# Reshaping a nanobody's interface with a glutaredoxin

The starting design is a 124-residue nanobody (VHH) modelled against a glutaredoxin from Methanomicrobiaceae. All structures and binding effects here are computed estimates that only experiments could confirm.

Target sequence: MEFTHIEGDGHIAVTLFSLSTCGHCKRTKAFLEENGVAYDYIDVDLLDGDTLTEVYDLVKTYNPRGSFPTLVIGERKTVIVGDRLDEIASALELAV

Starting nanobody: QVQLVESGGGLVQAGGSLRLSCAASERIHDYDVRGWFRQAPGKEREFVAAIGRDGDTTDYADSVKGRFTISRDNNKNTISLQMNSLKPEDTAVYYCAAALFYADELEEEDFRHWGQGTQVTVSS

Modelled complex:
């Protein structure tokens, strides 16, 4: 799996499964970056073959709907689906 | 090029039922999402319903919940929209559409393939 790393405050692990063209995914990326949050993401729509299958199956282990964005936060693997920025801020303890 | 073709539109009295179908000319994707949008005269096109590849993951607009049912037959490469308890407000051109992946809160921009539309008219 080839994730893209975005630098920022990394004391809480953040993984984003996204689509490169999805508006909600872009809003989530923008929100994390505006708040200085380090995160790793993968644009699933740019994958193919066995890699796509592996990553999509992994997404469904967190989010059975298999929908995007799917955000996984921290050691307890808190899952936030959609661009629910208030929930993301709460999970990351941001002062927004 | 994938072609989506709607059928089953027509004129129906309020309280009546209609079933729309949409066939795709070829396979779209392993995880594709199919859906229905509608556009009433003078209004923006709006989301109606969507169904994932598994046939179980669905979303509906609030205005149609409990009245409309989307279904999918992967062997025939088709989806259907069963529309019950129709109201004059349901009058619109109904478009079949497809996306490569399920986005949360699906929007028009998530869909890459579109049909030509089929007219549904609900008389009072």
């Amino acid at each position: 799996m080839e994730f893209t790393h975005i630098e920022g405050d990394g004391h809480i692990a953040v993984t984003l499964f996204s689509l490169s063209t999805c508006g909600h995914c872009k809003r989530t990326k923008a929100f994390l970056e505006e708040n200085g949050v380090a995160y790793d993401y993968i644009d699933v729509d740019l994958l193919d073959g066995d890699t796509l299958t592996e990553v999509y199956d992994l997404v469904k282990t967190y989010n059975p709907r298999g929908s995007f964005p799917t955000l996984v936060i921290g050691e307890r693997k808190t899952v936030i689906v959609g661009d629910r920025l208030d929930e993301i801020a709460s999970a990351l303890e941001l002062a927004v | 090029q994938v072609q989506l073709v709607e059928s089953g539109g027509g004129l129906v009295q309020a309280g009546g039922s209609l079933r729309l179908s949409c066939a795709a000319s070829e396979r779209i994707h392993d995880y594709d999402v199919r859906g229905w949008f509608r556009q009433a005269p003078g209004k923006e096109r709006e989301f109606v319903a969507a169904i994932g590849r598994d046939g179980d993951t669905t979303d509906y607009a609030d205005s149609v919940k409990g009245r409309f049912t989307i279904s999918r037959d992967n062997n025939k490469n088709t989806i259907s929209l069963q529309m019950n308890s129709l109201k004059p407000e349901d009058t619109a051109v109904y478009y079949c559409a497809a996306a490569l992946f399920y986005a949360d809160e699906l929007e028009e921009e998530d869909f890459r393939h579109w049909g030509q539309g089929t007219q549904v008219t609900v008389s009072s």

Numbering runs sequentially along each chain and follows no antibody scheme.

In the nanobody's CDR3, F101 lies against target L19, V44, D45, L52, Y56 and F68. Binder Y102 and D104 form backbone hydrogen bonds with target F68, while binder E105 rests on target H24, near the like charge of target D83. In CDR1, Y31 leans on target L52 and Y56. In CDR2, T57 and D59 meet target R65.

Each mutant is compared with the parent, the best design up to that point. Mutations always refer to the binder.

## Y31->M + A103->F + E109->L

Y31->M in CDR1, with A103->F and E109->L in CDR3, is disfavored by the calculation. The mutant cannot be placed reliably on the target. Methionine removes the ring that rests on target L52 and Y56, and phenylalanine adds considerable bulk where alanine only grazes target C22, S67 and F68. Either could be responsible, and binder E109 has no stable contact to lose.

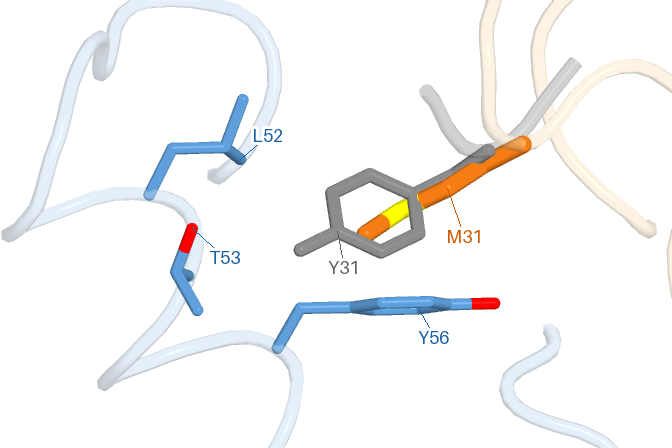
Y31->M beside target L52, T53 and Y56, with the old side chain gray, the new one orange and target residues blue. These views use one predicted model apiece and draw its polar contacts as dashes; the text counts only contacts that most of the models share.

## D59->Y + F101->L

D59->Y + F101->L is predicted to be deleterious, and the pose becomes uncertain. Tyrosine cannot reproduce the salt bridge from binder D59 to target R65. Leucine keeps position 101 hydrophobic but may fill the patch around target L19, Y56 and F68 less completely.

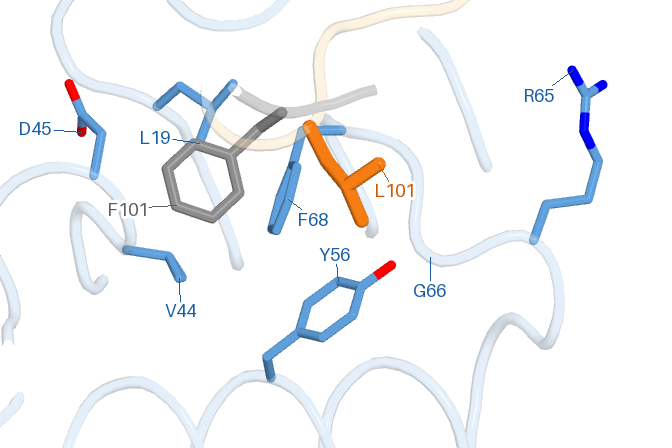
F101->L among target L19, V44, D45, Y56 and F68.

## D54->T + T57->E

With D54->T + T57->E in CDR2, the nanobody is less likely to bind, by the model. Binder D54 lies just within reach of target K60, and binder T57 rests on target R65. Glutamate looks like a natural partner for arginine, but no dependable pose emerges to show such a pairing, and the other mutation removes a negative charge near the lysine.

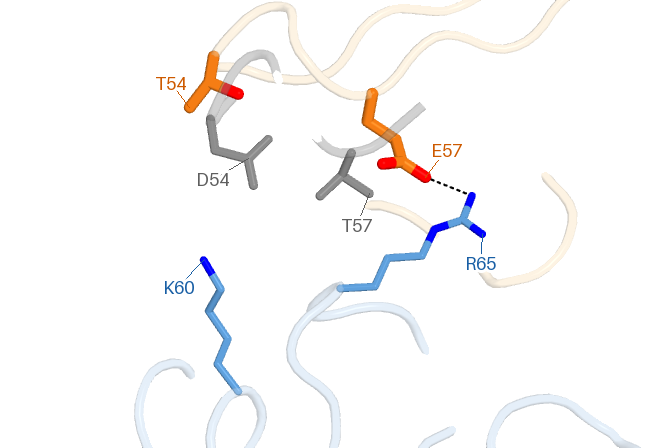
D54->T and T57->E with target K60 and R65.

## Y31->M + D104->Y

The calculated verdict on Y31->M + D104->Y is unfavorable, with no trustworthy pose. Binder D104 hydrogen-bonds to target H24 and F68 and sits against V81 and G82, where a tyrosine may be too large. The mutant also lacks the Y31 ring, so the two effects cannot be separated.

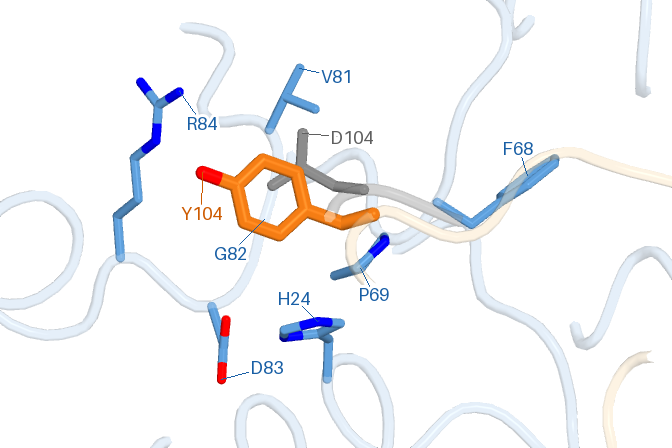
D104->Y near target H24, F68, V81 and G82.

## Y31->A + Y102->L

Y31->A + Y102->L is predicted to be deleterious and leaves the binding mode unresolved. Alanine is probably too short to span target L52 and Y56. Leucine could still make the backbone bond to target F68, but it replaces the flat ring lying on target S67. The starting design remains the parent.

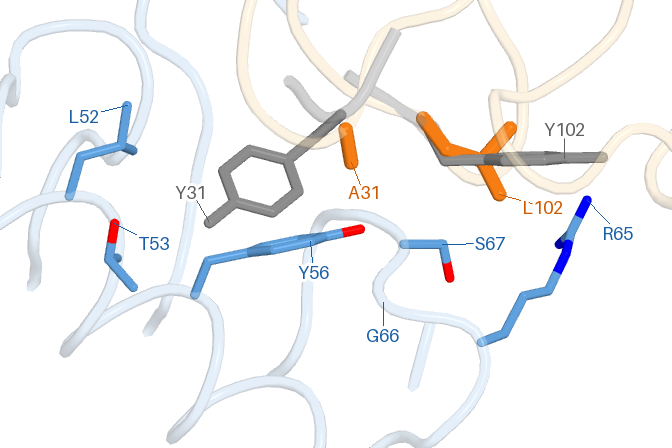
Y31->A and Y102->L with target L52, Y56, R65 and S67.

## A103->L + D104->A + R112->Q

The CDR3 mutant A103->L + D104->A + R112->Q is strongly favored by the calculation. Where alanine scarcely reaches the target, binder L103 nestles against L19, C22 and F68. Binder A104 keeps the backbone bond to target F68 and the contact with V81, but gives up H24 and G82. Position 112 stays off the interface, and binder T58 gains a backbone hydrogen bond to target R65.

Filling a hydrophobic gap while sparing an aspartate the cost of shedding water could explain the gain, although no mutation is tested alone. This mutant becomes the parent.

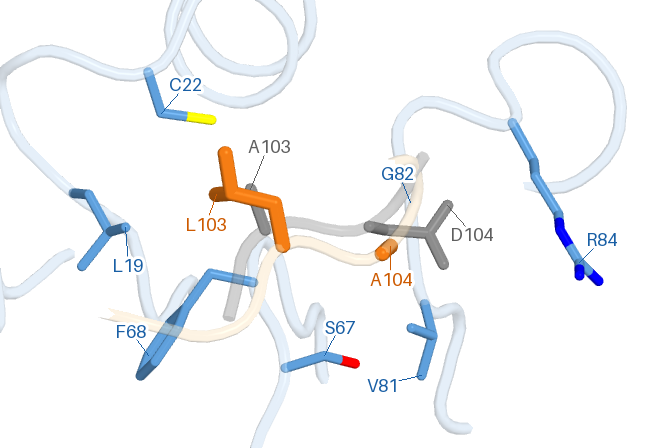
A103->L and D104->A with target L19, C22, F68 and V81.

## D54->N + L103->D

D54->N + L103->D makes binding much less likely, by the model, and no clear pose survives. In this parent, binder D54 forms a salt bridge with target K60, which neutral asparagine cannot keep. Aspartate at 103 would bring a charge against nonpolar target L19, C22 and F68. Both are plausible costs.

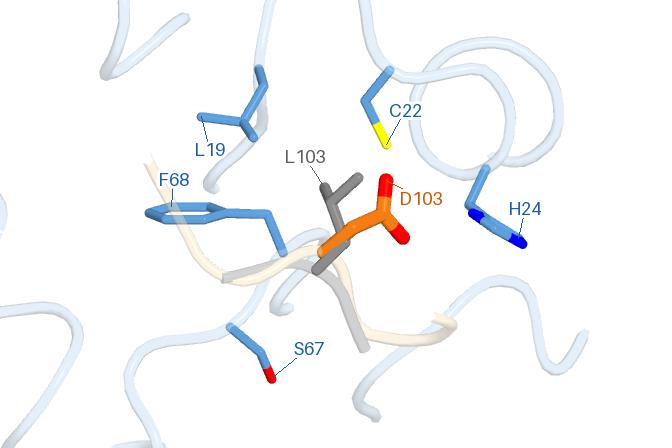
L103->D near target L19, C22 and F68.

## Y31->H + D59->H

Y31->H + D59->H is predicted to be strongly deleterious, with the nanobody's placement in doubt. Histidine offers target L52 and Y56 a smaller, more polar ring than tyrosine. At position 59, it lacks the negative charge that pairs with target R65.

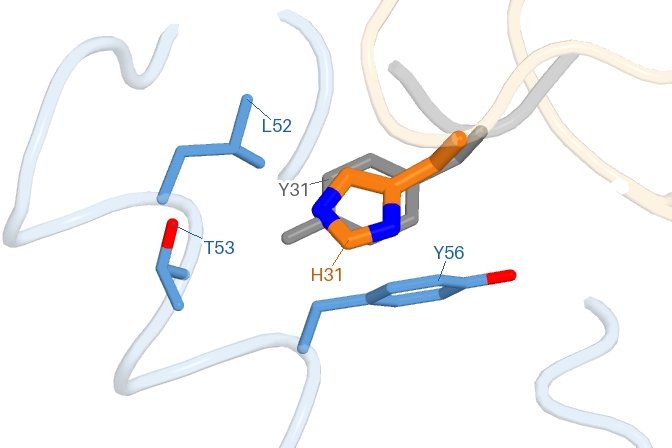
Y31->H beside target L52, T53 and Y56.

## Y31->N + E107->Y

Y31->N + E107->Y is disfavored by the calculation. Binder N31 still touches target Y56 but no longer reaches L52. In CDR3, Y107 settles on target H24, which glutamate only brushes, while binder L103 loses target L19 and F68. The added contact apparently does not repay the lost hydrophobic packing.

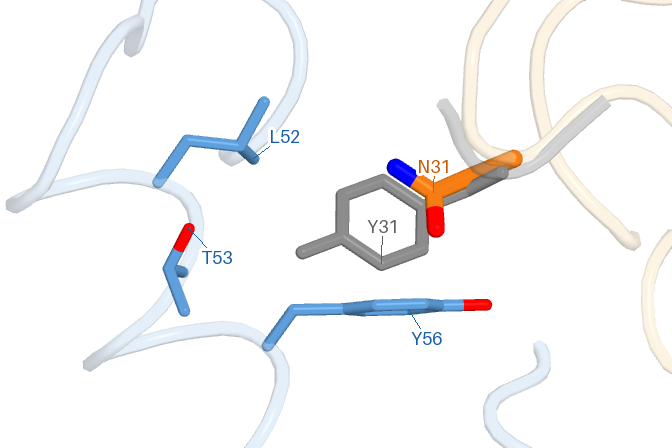
Y31->N with target L52, T53 and Y56.

## H29->S + L100->G + A104->D

For H29->S in CDR1, with L100->G and A104->D in CDR3, the predicted effect is deleterious. Serine drops a faint contact with target L52, and position 100 has no lasting contact either way. The restored aspartate keeps target F68 and V81 and regains G82, but binder T58 loses its bond to target R65. The result fits a preference for alanine at 104 without isolating it.

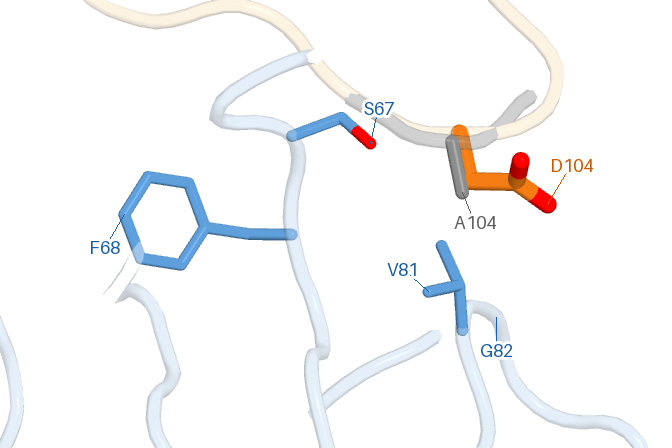
A104->D with target S67, F68, V81 and G82.

## D30->K + D56->I

D30->K + D56->I is predicted to be beneficial. In CDR1, D30 has no regular partner, whereas the longer lysine hydrogen-bonds to target T53 on a helix. Position 56 in CDR2 stays clear of the target before and after. The new bond is the visible explanation, though removing negative charge may also help against this acidic target. Both mutations pass into the new parent.

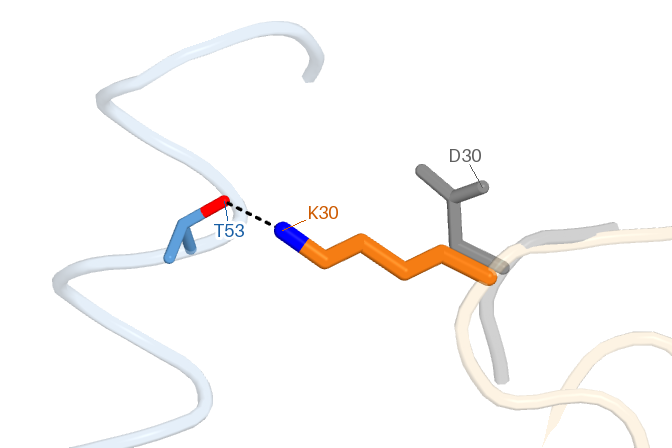
D30->K with target T53.

## A99->M + L100->G

With A99->M + L100->G in CDR3, the nanobody is more likely to bind, by the model. Neither position holds a contact before or after, and binder L103 even loses target F68, so the contacts do not explain the gain. An effect on loop shape is possible. G100 has now appeared in both a favored and a disfavored mutant, a reminder that outcomes belong to whole combinations. This mutant takes over as the parent.

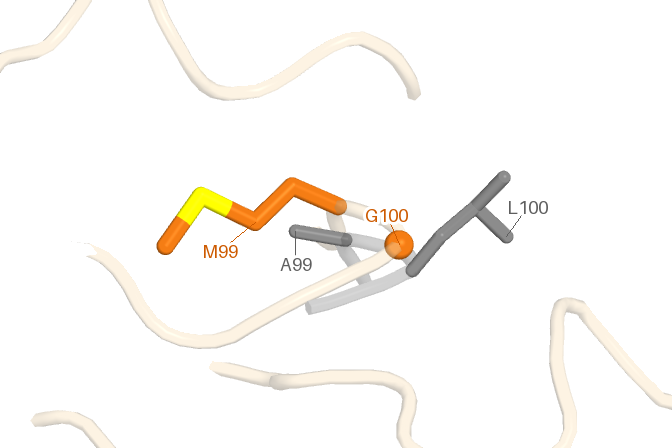
A99->M and L100->G, with no target residue close enough to draw.

## Y31->R + Y102->I

Y31->R + Y102->I is heavily disfavored by the calculation, which finds no convincing pose. Arginine would bring a flexible, charged side chain to target L52 and Y56. Isoleucine removes the ring on target S67, and branching close to the main chain might disturb the bond to target F68.

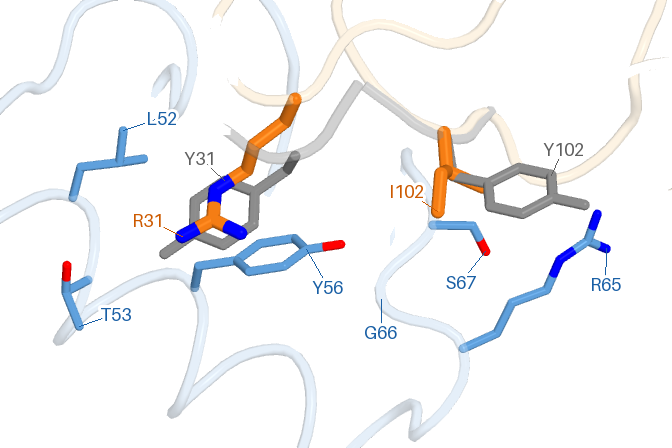
Y31->R and Y102->I with target L52, Y56, R65 and S67.

## T57->V + Y102->L

The prediction for T57->V + Y102->L is strongly deleterious. Valine resembles threonine but lacks its hydroxyl, and it keeps only a glancing contact with target R65. Binder L102 retains target S67 and the backbone bond to F68, and also touches R65. These modest shifts hardly account for so large a drop, though they suggest that the backbone bond alone is not enough.

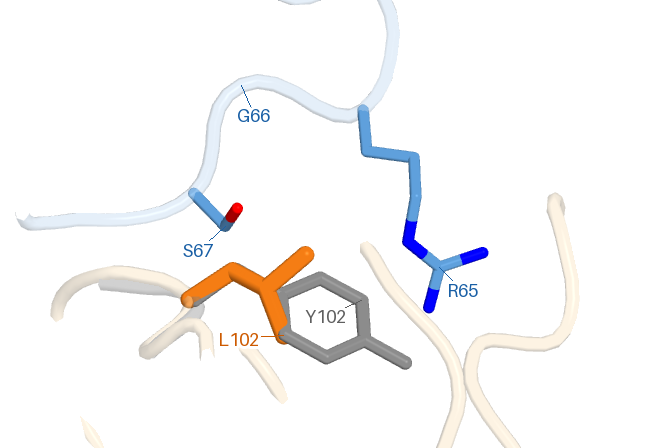
Y102->L beside target R65, G66 and S67.

## T58->E + F101->H + Y102->T

T58->E + F101->H + Y102->T leaves the nanobody far less likely to bind, by the model, and without a well-defined pose. Histidine brings polarity to the largely hydrophobic patch under binder F101, and threonine offers target S67 much less surface than tyrosine. Binder T58 bonds to target R65 through the backbone, so glutamate's role is harder to judge.

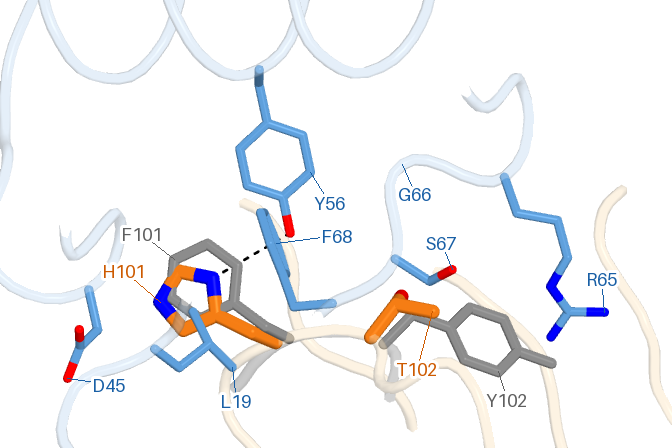
F101->H and Y102->T among target L19, D45, Y56, S67 and F68.

## Y31->T + F101->R + L103->V

Y31->T + F101->R + L103->V is predicted to be highly deleterious, and its position on the target is unreliable. Arginine might in principle pair with target D45, but it would also put a charge among L19, V44, L52 and F68. Threonine and valine shorten the side chains that reach target L52 and Y56, and C22, respectively.

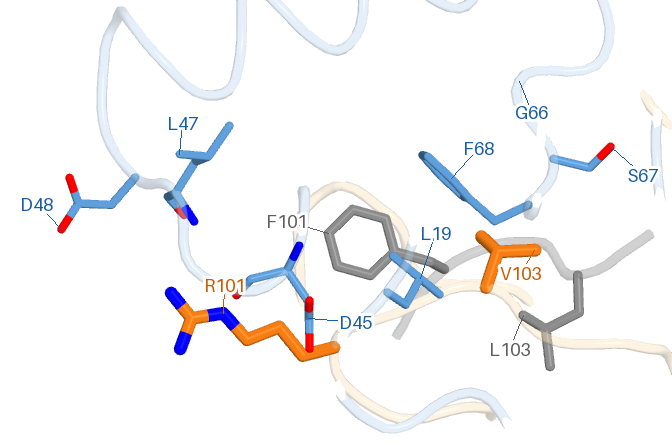
F101->R and L103->V, with the mutant laid onto the parent's pose, near target L19, D45, S67 and F68.

## Y31->Q + L103->K

Y31->Q + L103->K is strongly disfavored by the calculation. Like asparagine earlier, glutamine keeps target Y56 but loses L52, and neighboring binder K30 loses its bond to target T53. Binder K103 touches target L19 in place of C22, bringing a charge to a nonpolar area that probably suits leucine better. The parent is kept.

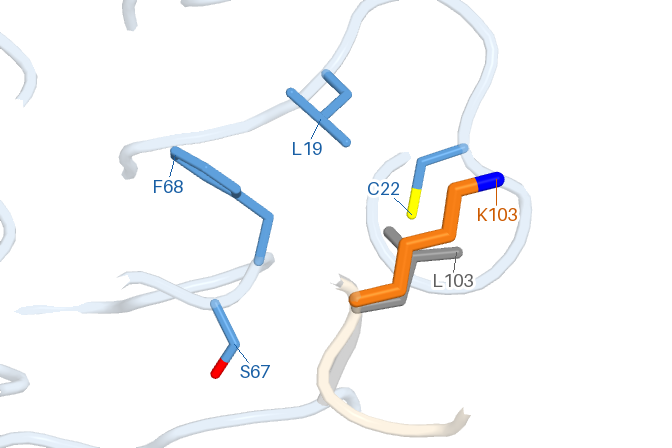
L103->K with target L19, C22, S67 and F68.

## The resulting design

The best design carries D30->K + D56->I + A99->M + L100->G + A103->L + D104->A + R112->Q. The calculation favors it over the start by a wide margin and models its interface with confidence.

Final nanobody: QVQLVESGGGLVQAGGSLRLSCAASERIHKYDVRGWFRQAPGKEREFVAAIGRDGITTDYADSVKGRFTISRDNNKNTISLQMNSLKPEDTAVYYCAAMGFYLAELEEEDFQHWGQGTQVTVSS

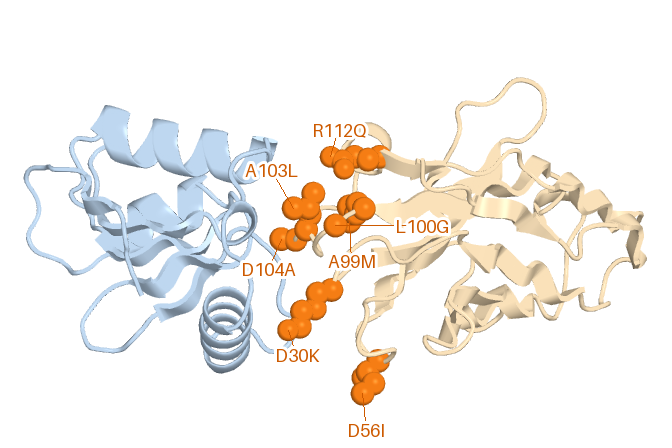
The whole final complex, with the target pale blue, the binder pale orange and side chains that differ from the start as orange spheres.

## What this target wants from a binder

The predictions favor an aromatic core: binder F101 on the patch around target L19, V44, L52, Y56 and F68, binder Y31 across target L52 and Y56, and binder Y102 on target S67. Every mutant replacing one of these rings is disfavored, although each also carries other mutations.

Alongside them, the calculation prefers leucine at binder position 103, against target C22, and a small neutral residue at 104, against target V81. The backbones of binder 102 and 104 hydrogen-bond to target F68.

Polar contacts complete the modelled interface. Binder D54 and D59 pair with target K60 and R65, binder T57 and T58 also engage R65, and binder K30 bonds to target T53. At target H24, binder E105 packs and binder E107 forms a hydrogen bond.

The predictions argue against charges at binder positions 101 and 103, large rings at 103 and 104, and removing the acids at 54 and 59.